# Reading a minibinder interface on an ABC transporter subunit

The target is an ABC transporter ATP-binding protein from Alicyclobacillus.

Target sequence: MEPLLAFENVIFHYDPNKPVLEDVSVEVGPGEIVWLRGPNGAGKSTLLRIAAQLLRPQAGNVRFRGQLLSHRSRGYAEAIAYVPAEPYLFDYLTGRENAEFIRYLFSIPRDDMDAWMQRAEKEFGLVGALDRFVKEYSLGMRHKLYWAMMLARSVLIFLLDEPFSPLDHESRTAITQELKARVEQGAAVIFTTHVDELAAEFSTREVWLRDGRIFNAGDVGD

The binder has 63 residues and three helices.

Starting design: MTKEELLEKLLKLFKKFADEDEEDGDEPKRDVFDFFYDLFKDKDDEELGPFVNLLGERLKKLK

Computed backbone of the complex, before any changes:
Amino acid sequence: MEPLLAFENVIFHYDPNKPVLEDVSVEVGPGEIVWLRGPNGAGKSTLLRIAAQLLRPQAGNVRFRGQLLSHRSRGYAEAIAYVPAEPYLFDYLTGRENAEFIRYLFSIPRDDMDAWMQRAEKEFGLVGALDRFVKEYSLGMRHKLYWAMMLARSVLIFLLDEPFSPLDHESRTAITQELKARVEQGAAVIFTTHVDELAAEFSTREVWLRDGRIFNAGDVGD
Amino acid sequence: MTKEELLEKLLKLFKKFADEDEEDGDEPKRDVFDFFYDLFKDKDDEELGPFVNLLGERLKKLK
Repeated sequence: MEPLLAFENVIFHYDPNKPVLEDVSVEVGPGEIVWLRGPNGAGKSTLLRIAAQLLRPQAGNVRFRGQLLSHRSRGYAEAIAYVPAEPYLFDYLTGRENAEFIRYLFSIPRDDMDAWMQRAEKEFGLVGALDRFVKEYSLGMRHKLYWAMMLARSVLIFLLDEPFSPLDHESRTAITQELKARVEQGAAVIFTTHVDELAAEFSTREVWLRDGRIFNAGDVGD
Repeated sequence: MTKEELLEKLLKLFKKFADEDEEDGDEPKRDVFDFFYDLFKDKDDEELGPFVNLLGERLKKLK
């Protein structure tokens, strides 16, 4: 199976004297749900941000469906959904206005976004919240809104940074079921989390990152 | 208003909204902001103007 996303010998640092990723190679294929494991500070969020093209590696390559990612492109941006640890929302827009921003940015059909906003109210507990400013939202509400907006998209790769901790049980269940359905249709997921029991059941494969390097499960707790 | 003028206004608005979180640690807010702006540069349709106007109206509430 050809990978959807491939990191090839990726090196990254914010400060040249403090390396973060030191030679990272990992592939994520269609139908895979990859749990990126490792201690805090190992470089997990950095790797996801590089995949989202929010950071540029100092060396190495990232490939999408075999093609080198050298420039930001709409094609790749529309093929990925990045869910950061803190959602990128405009506090002084309402929930509905944030959804309209994402709808327009990613050219999401209006009916698809409308359907997911209805589901956010009915299934994620955002009843009456969509017409309030996001500044008034709890952290959990911000995450639920952001998830609904990202799930309104049709993407090939989900890049998830600590996506489950802020969610209640019902939202976690709904979101993981939806992700599994997308993965069964050929999408891929790479995610981080400290909710180990959920991750073990959700993932199809584990990859360990420690001190900026990938190692196989045989080195630790196979 | 021309597309270039709309995009310049949009960049200023994103910058203003991004400055609301002064305690954001190591998160690269500017990079996310530049990413969104790059996607809007490729937009060439009639929805851009109304959307920029919406952001501008909401910016007034920051004062």

The site centers on a hydrophobic patch formed by target F101, Y104 and L105. Beside it runs a loop bearing target Y88, F90, Y92 and L93, while target R49, R72, R74 and E97 supply charges.

All structures and effects here are computed, and no binding was measured. Each step alters the working design, meaning the best so far, and only changes that improve on it carry forward. Residues belong to the binder unless marked as the target's.

## 1. K15M/K61E

Neither K15 in helix 1 nor K61 in helix 3 steadily touches the target. The prediction is that K15M/K61E may render the binder far less potent than the starting design. No reliable placement emerges, so contacts cannot explain the loss.

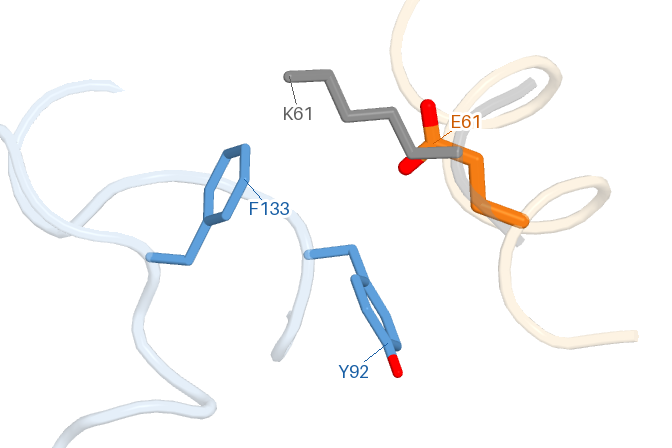
K61E near target Y92 and F133, with the old side chain gray, the new one orange and target residues blue. Dashes in these pictures mark polar contacts in a single prediction; the text follows the consensus of the predictions, so the two can differ.

## 2. E27L/F51M

Loop residue E27 forms a salt bridge with target R49, and F51 in helix 3 rests on target F101. Predicted affinity after E27L/F51M stands above that of the working design, and both changes stay.

The binder shifts. L27 has no steady partner, while M51 reaches target F101, Y104 and L105. Flexible methionine may fit this patch better, though neither change is tested alone.

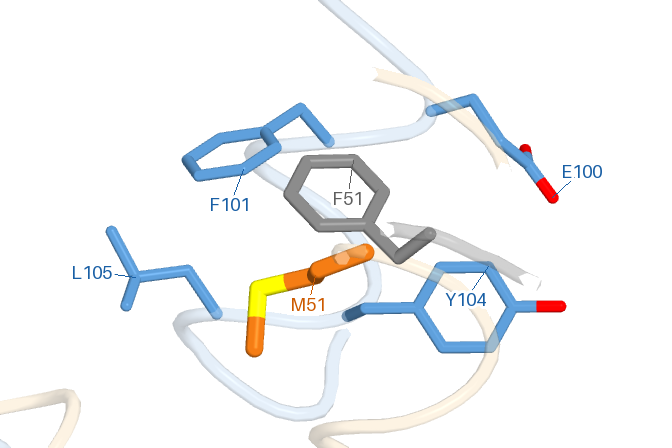
F51M with target F101, Y104 and L105.

## 3. K43Q/K61E

Loop residue K43, near the like-charged target R74, contacts target L105 and hydrogen-bonds to its backbone; K61 has no steady partner. As for K43Q/K61E, the modelled binder ends up binding far worse.

Its placement is uncertain. K61E, shared with step 1, is a suspect but is never isolated.

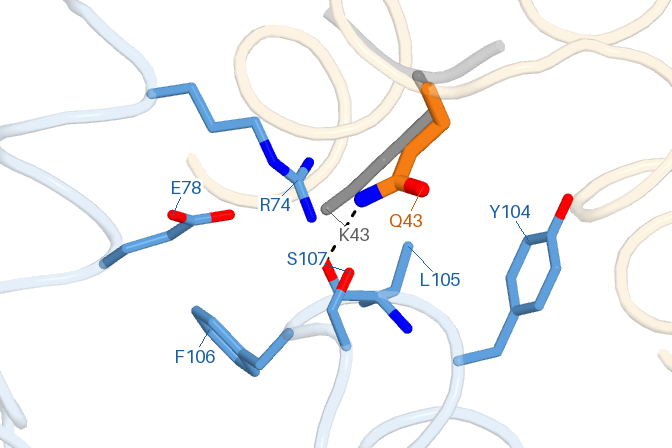
K43Q with target R74, L105 and S107.

## 4. L27K/D31Y/M51F

L27 lacks steady contacts, D31 in helix 2 pairs with target R49 and touches target L54, and M51 spans the hydrophobic patch. L27K/D31Y/M51F is expected to weaken binding.

In a shifted pose, K27 finds no partner, Y31 lies on target L54 and L55, and F51 reaches only target F101. Losing D31's salt bridge or methionine's reach could be responsible.

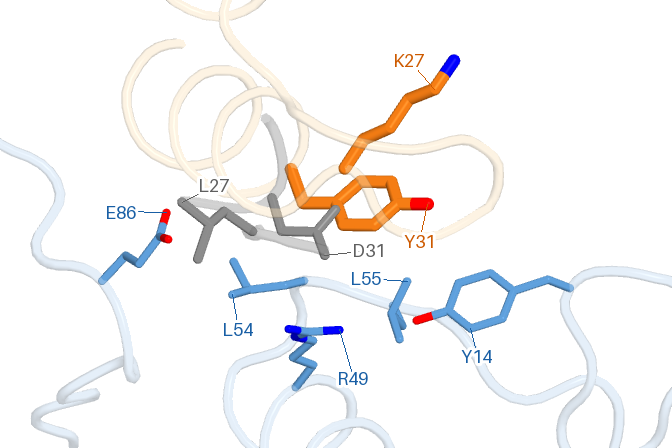
D31Y and L27K with target R49, L54 and L55.

## 5. L27H/F36I

L27 has no lasting contact, while F36 in helix 2 meets target Y88, I102 and L105. L27H/F36I may, by prediction, render the binder less potent than the working design.

The binder moves, H27 stays unengaged, and I36 touches target F101 and L105. The smaller, branched isoleucine may fill this space less well than a ring.

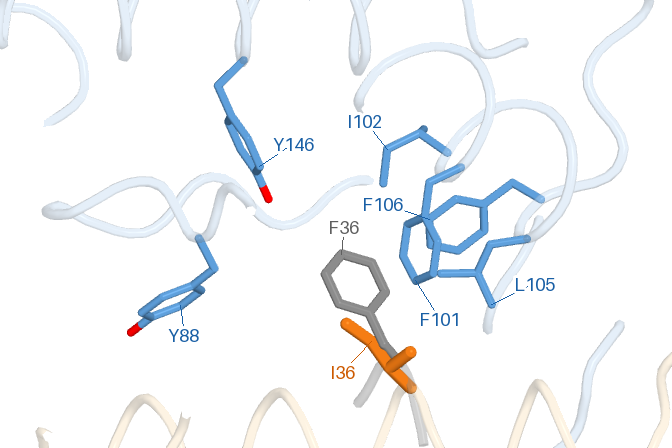
F36I with target Y88, F101, I102 and L105.

## 6. L10A

L10 in helix 1 only grazes target F101. Computed affinity after L10A stands far below that of the working design.

A10 has no steady contact, and F36, L54 and L55 lose target Y88, E100 and L93, respectively. Such scattered losses suggest that leucine braces the binder's own helices.

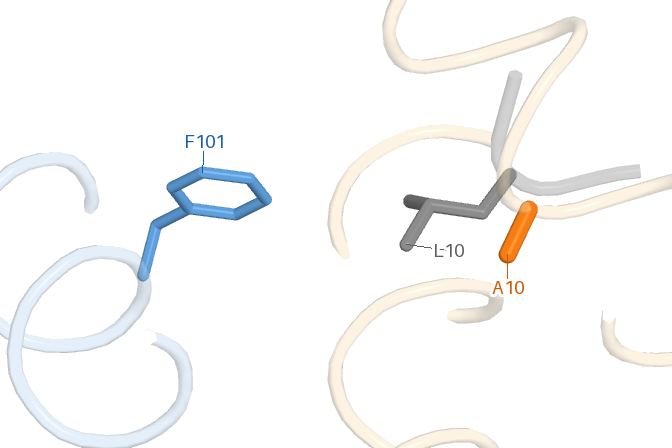
L10A with target F101.

## 7. L62D

L62, at the end of helix 3, leans on target Y92. With L62D, the binder ends up binding worse in the prediction.

D62 scarcely reaches that ring, and L55 loses target L93. A short, charged side chain is probably a poor cover for this aromatic surface.

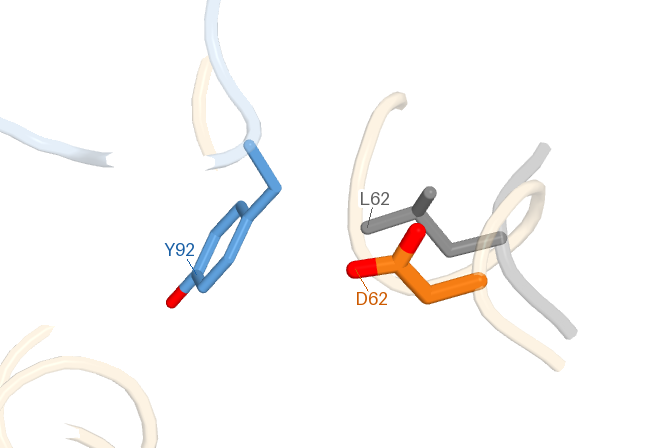
L62D with target Y92.

## 8. F17I

F17 in helix 1 nestles against target F90, Y92 and L93. F17I is expected to weaken binding.

I17 keeps only target F90, and nearby E20 loses target Y92. Isoleucine is hydrophobic too, but apparently lacks the breadth to span this loop.

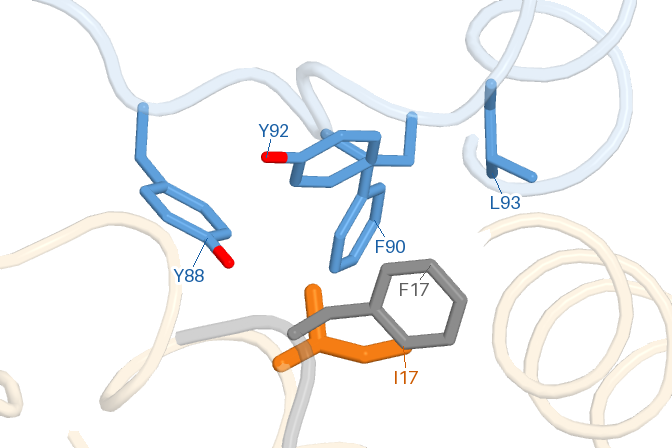
F17I with target F90, Y92 and L93.

## 9. F40W

F40 in helix 2 sits on target F101 and L105. Modelling suggests F40W may render the binder far less potent.

W40 retains target F101 but loses target L105. The larger ring system may not seat properly here: added bulk need not mean added contact.

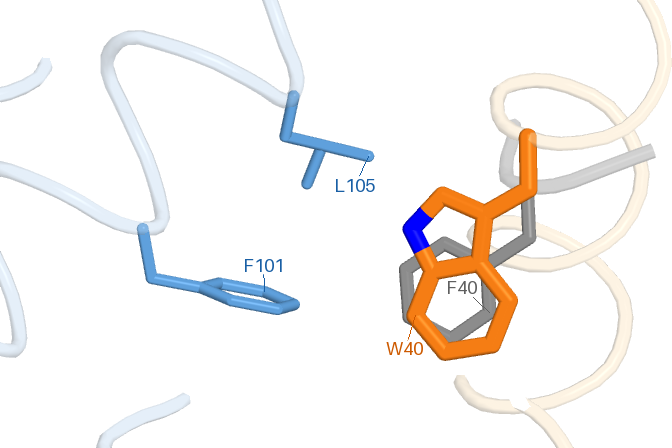
F40W with target F101 and L105.

## 10. D31N/F36Y/D42F

Along helix 2, D31 and D42 form salt bridges with target R49 and R72, respectively, and F36 touches target Y88, I102 and L105. Predicted affinity after D31N/F36Y/D42F stands far above that of the working design, and all three carry forward.

N31 hydrogen-bonds to the backbone of target L54, Y36 meets target F101 and L105, and F42 lies against target S73 and R74. The pose shifts, bringing K29 and F33 onto target Y88. The new packing may outweigh the lost salt bridges, but this step cannot divide the credit.

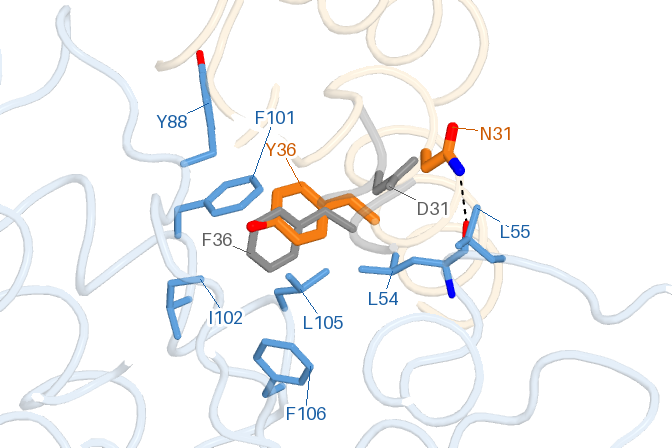
F36Y and D31N with target L54, Y88, F101 and L105.

## 11. D38I/L54I

D38 in helix 2 forms a salt bridge with target R72, and L54 in helix 3 contacts target L93 and E97. As for D38I/L54I, the modelled binder ends up binding far worse.

No dependable pose results. Isoleucine cannot replace the charge pair, although branching at position 54 could also contribute.

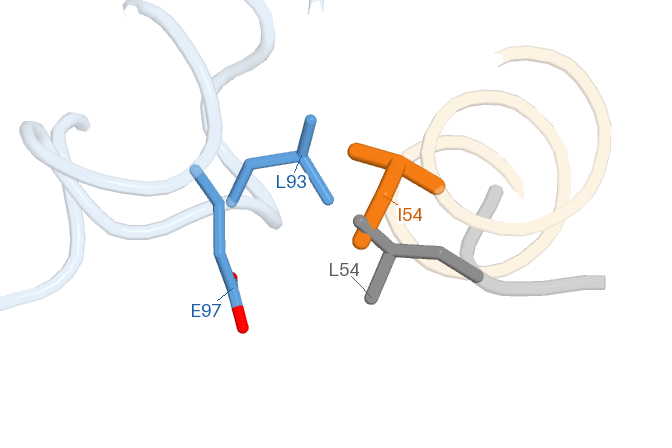
L54I, laid onto the earlier design's pose, with target L93 and E97.

## 12. D38L/E47Q

D38 pairs with target R72. E47 in helix 3 pairs with target R103 and R110, touches target Y104, and lies near the like-charged target E100. D38L/E47Q is expected to weaken binding greatly.

The binder again cannot be placed reliably. Both changes remove acids facing arginines, so lost charge pairing is a plausible cause.

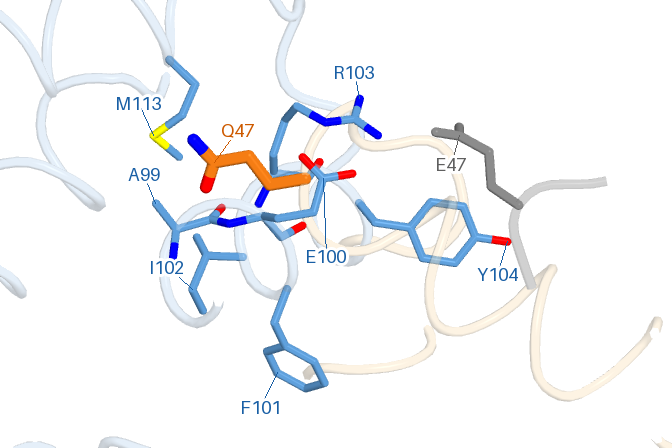
E47Q, laid onto the earlier design's pose, with target E100, R103 and Y104.

## 13. Y36F

Y36 rests on target F101 and L105. The prediction is that Y36F may render the binder far less potent than the working design.

F36 touches target Y88 and L105, while K29 and F33 leave target Y88. This reversal isolates one change from step 10 and suggests that the hydroxyl matters, though the contacts do not show why.

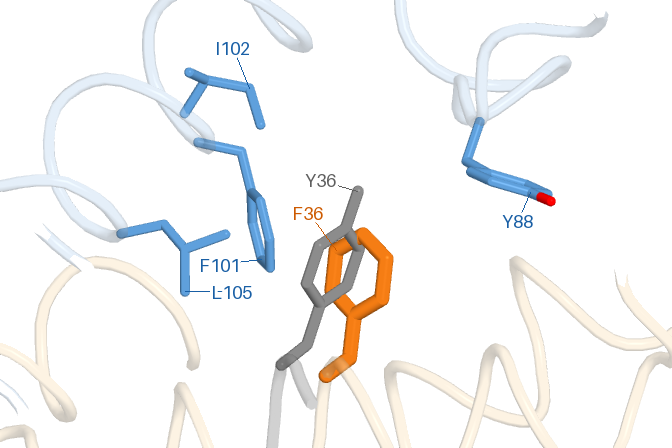
Y36F with target Y88, F101 and L105.

## 14. F17W/L54R

F17 now touches target F90, and L54 meets target L93 and E97. Computed affinity after F17W/L54R stands below that of the working design.

W17 adds target L93, but R54 gives up leucine's partners and merely brushes target E100. Lost packing at position 54 may outweigh anything tryptophan offers.

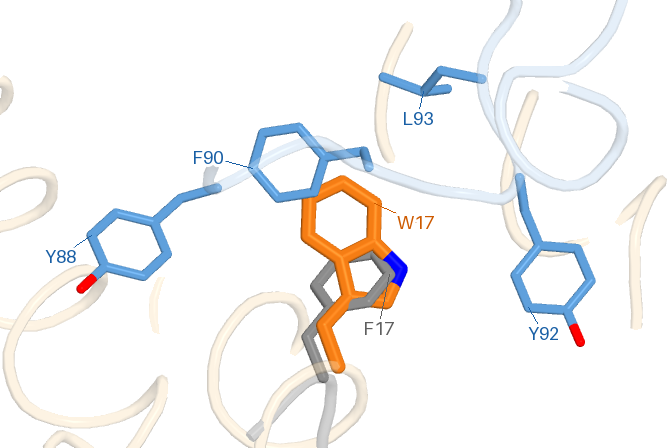
F17W with target F90, Y92 and L93.

## 15. F40I/L54W

F40 covers target F101, Y104 and L105, while L54 contacts target L93 and E97. With F40I/L54W, the binder ends up binding far worse in the prediction.

I40 keeps the same partners, whereas W54 retains only target E97. A looser fit at position 40 or excess bulk at 54 could be the cause.

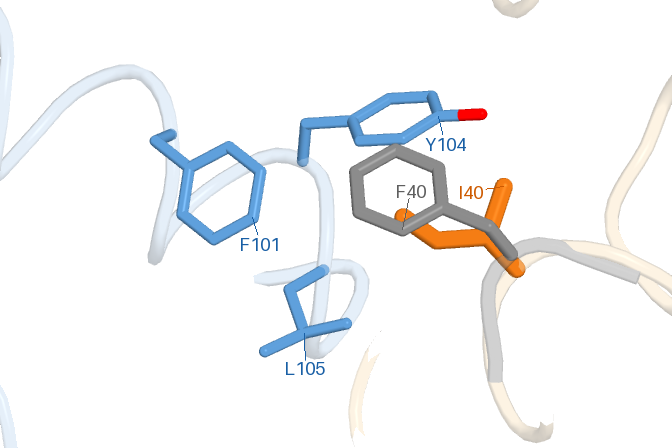
F40I with target F101, Y104 and L105.

## 16. P50G

P50 in helix 3 makes no steady target contact. P50G is expected to improve binding, and it stays.

G50 only grazes target Y104, but the binder shifts. F14 regains target F90 and F17 regains target Y92 and L93, while K29 and F33 leave target Y88. Removing a rigid proline may let the helix settle differently.

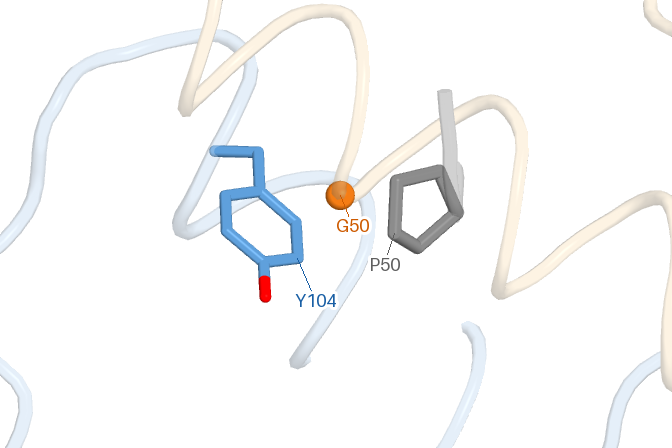
P50G with target Y104.

## 17. N31E/L39A/L54I

N31 hydrogen-bonds to the backbone of target L54, and L39 in helix 2 touches target L105 and F106. The binder's L54 meets target E97, E100 and F101. Modelling suggests N31E/L39A/L54I may render the binder far less potent.

E31 gains a salt bridge with target R49 and a hydrogen bond to target Y88, but D26 and D24 lose those respective interactions. A39 loses target F106, and I54 trades target E97 for target L93 and Y104. Glutamate may simply displace existing partners while alanine thins the packing.

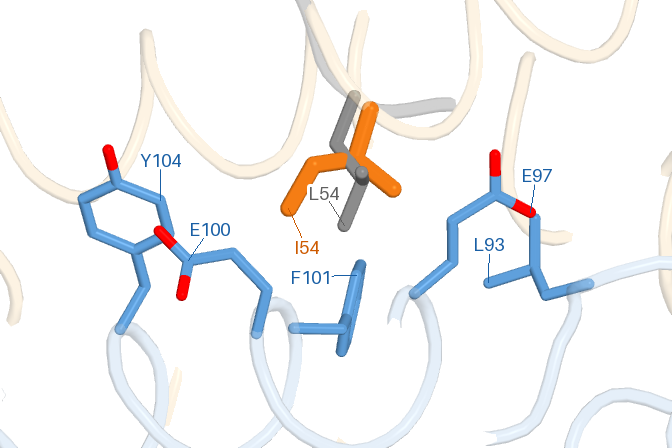
L54I with target L93, E97, E100, F101 and Y104.

## What this target wants

The best design comes from step 16 and carries E27L/D31N/F36Y/D42F/P50G/F51M. It is predicted to bind far better than the start, with a confidently modelled interface.

Final design: MTKEELLEKLLKLFKKFADEDEEDGDLPKRNVFDFYYDLFKFKDDEELGGMVNLLGERLKKLK

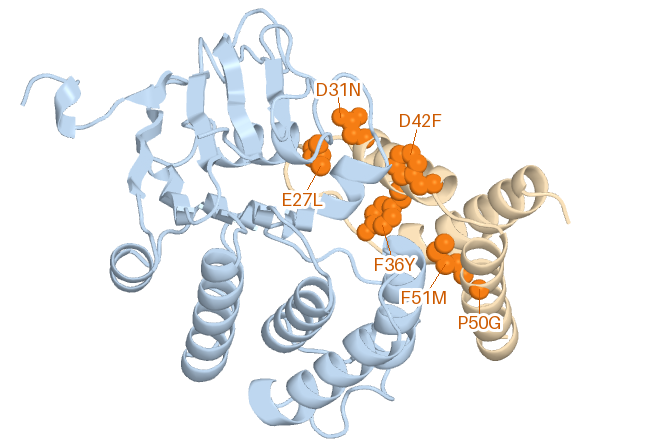
The final complex, with the target pale blue, the binder pale orange and side chains that differ from the start as orange spheres.

The predictions favor a close hydrophobic fit over target F101, Y104 and L105, supplied by Y36, L39, F40 and M51. Single changes support tyrosine over phenylalanine at 36 and phenylalanine over tryptophan at 40. They also favor an aromatic ring at 17 against the target loop, leucine at 10 and 62, and glycine over proline at 50.

With less certainty, because the changes come in groups, they favor methionine at 51, leucine at 54, asparagine at 31, phenylalanine at 42, and acids at 38 and 47, on a surface rich in arginines. They argue against trimming the hydrophobic residues at 10 and 17, enlarging the ring at 40, placing an acid at 62 and, tentatively, reversing the charge at 61.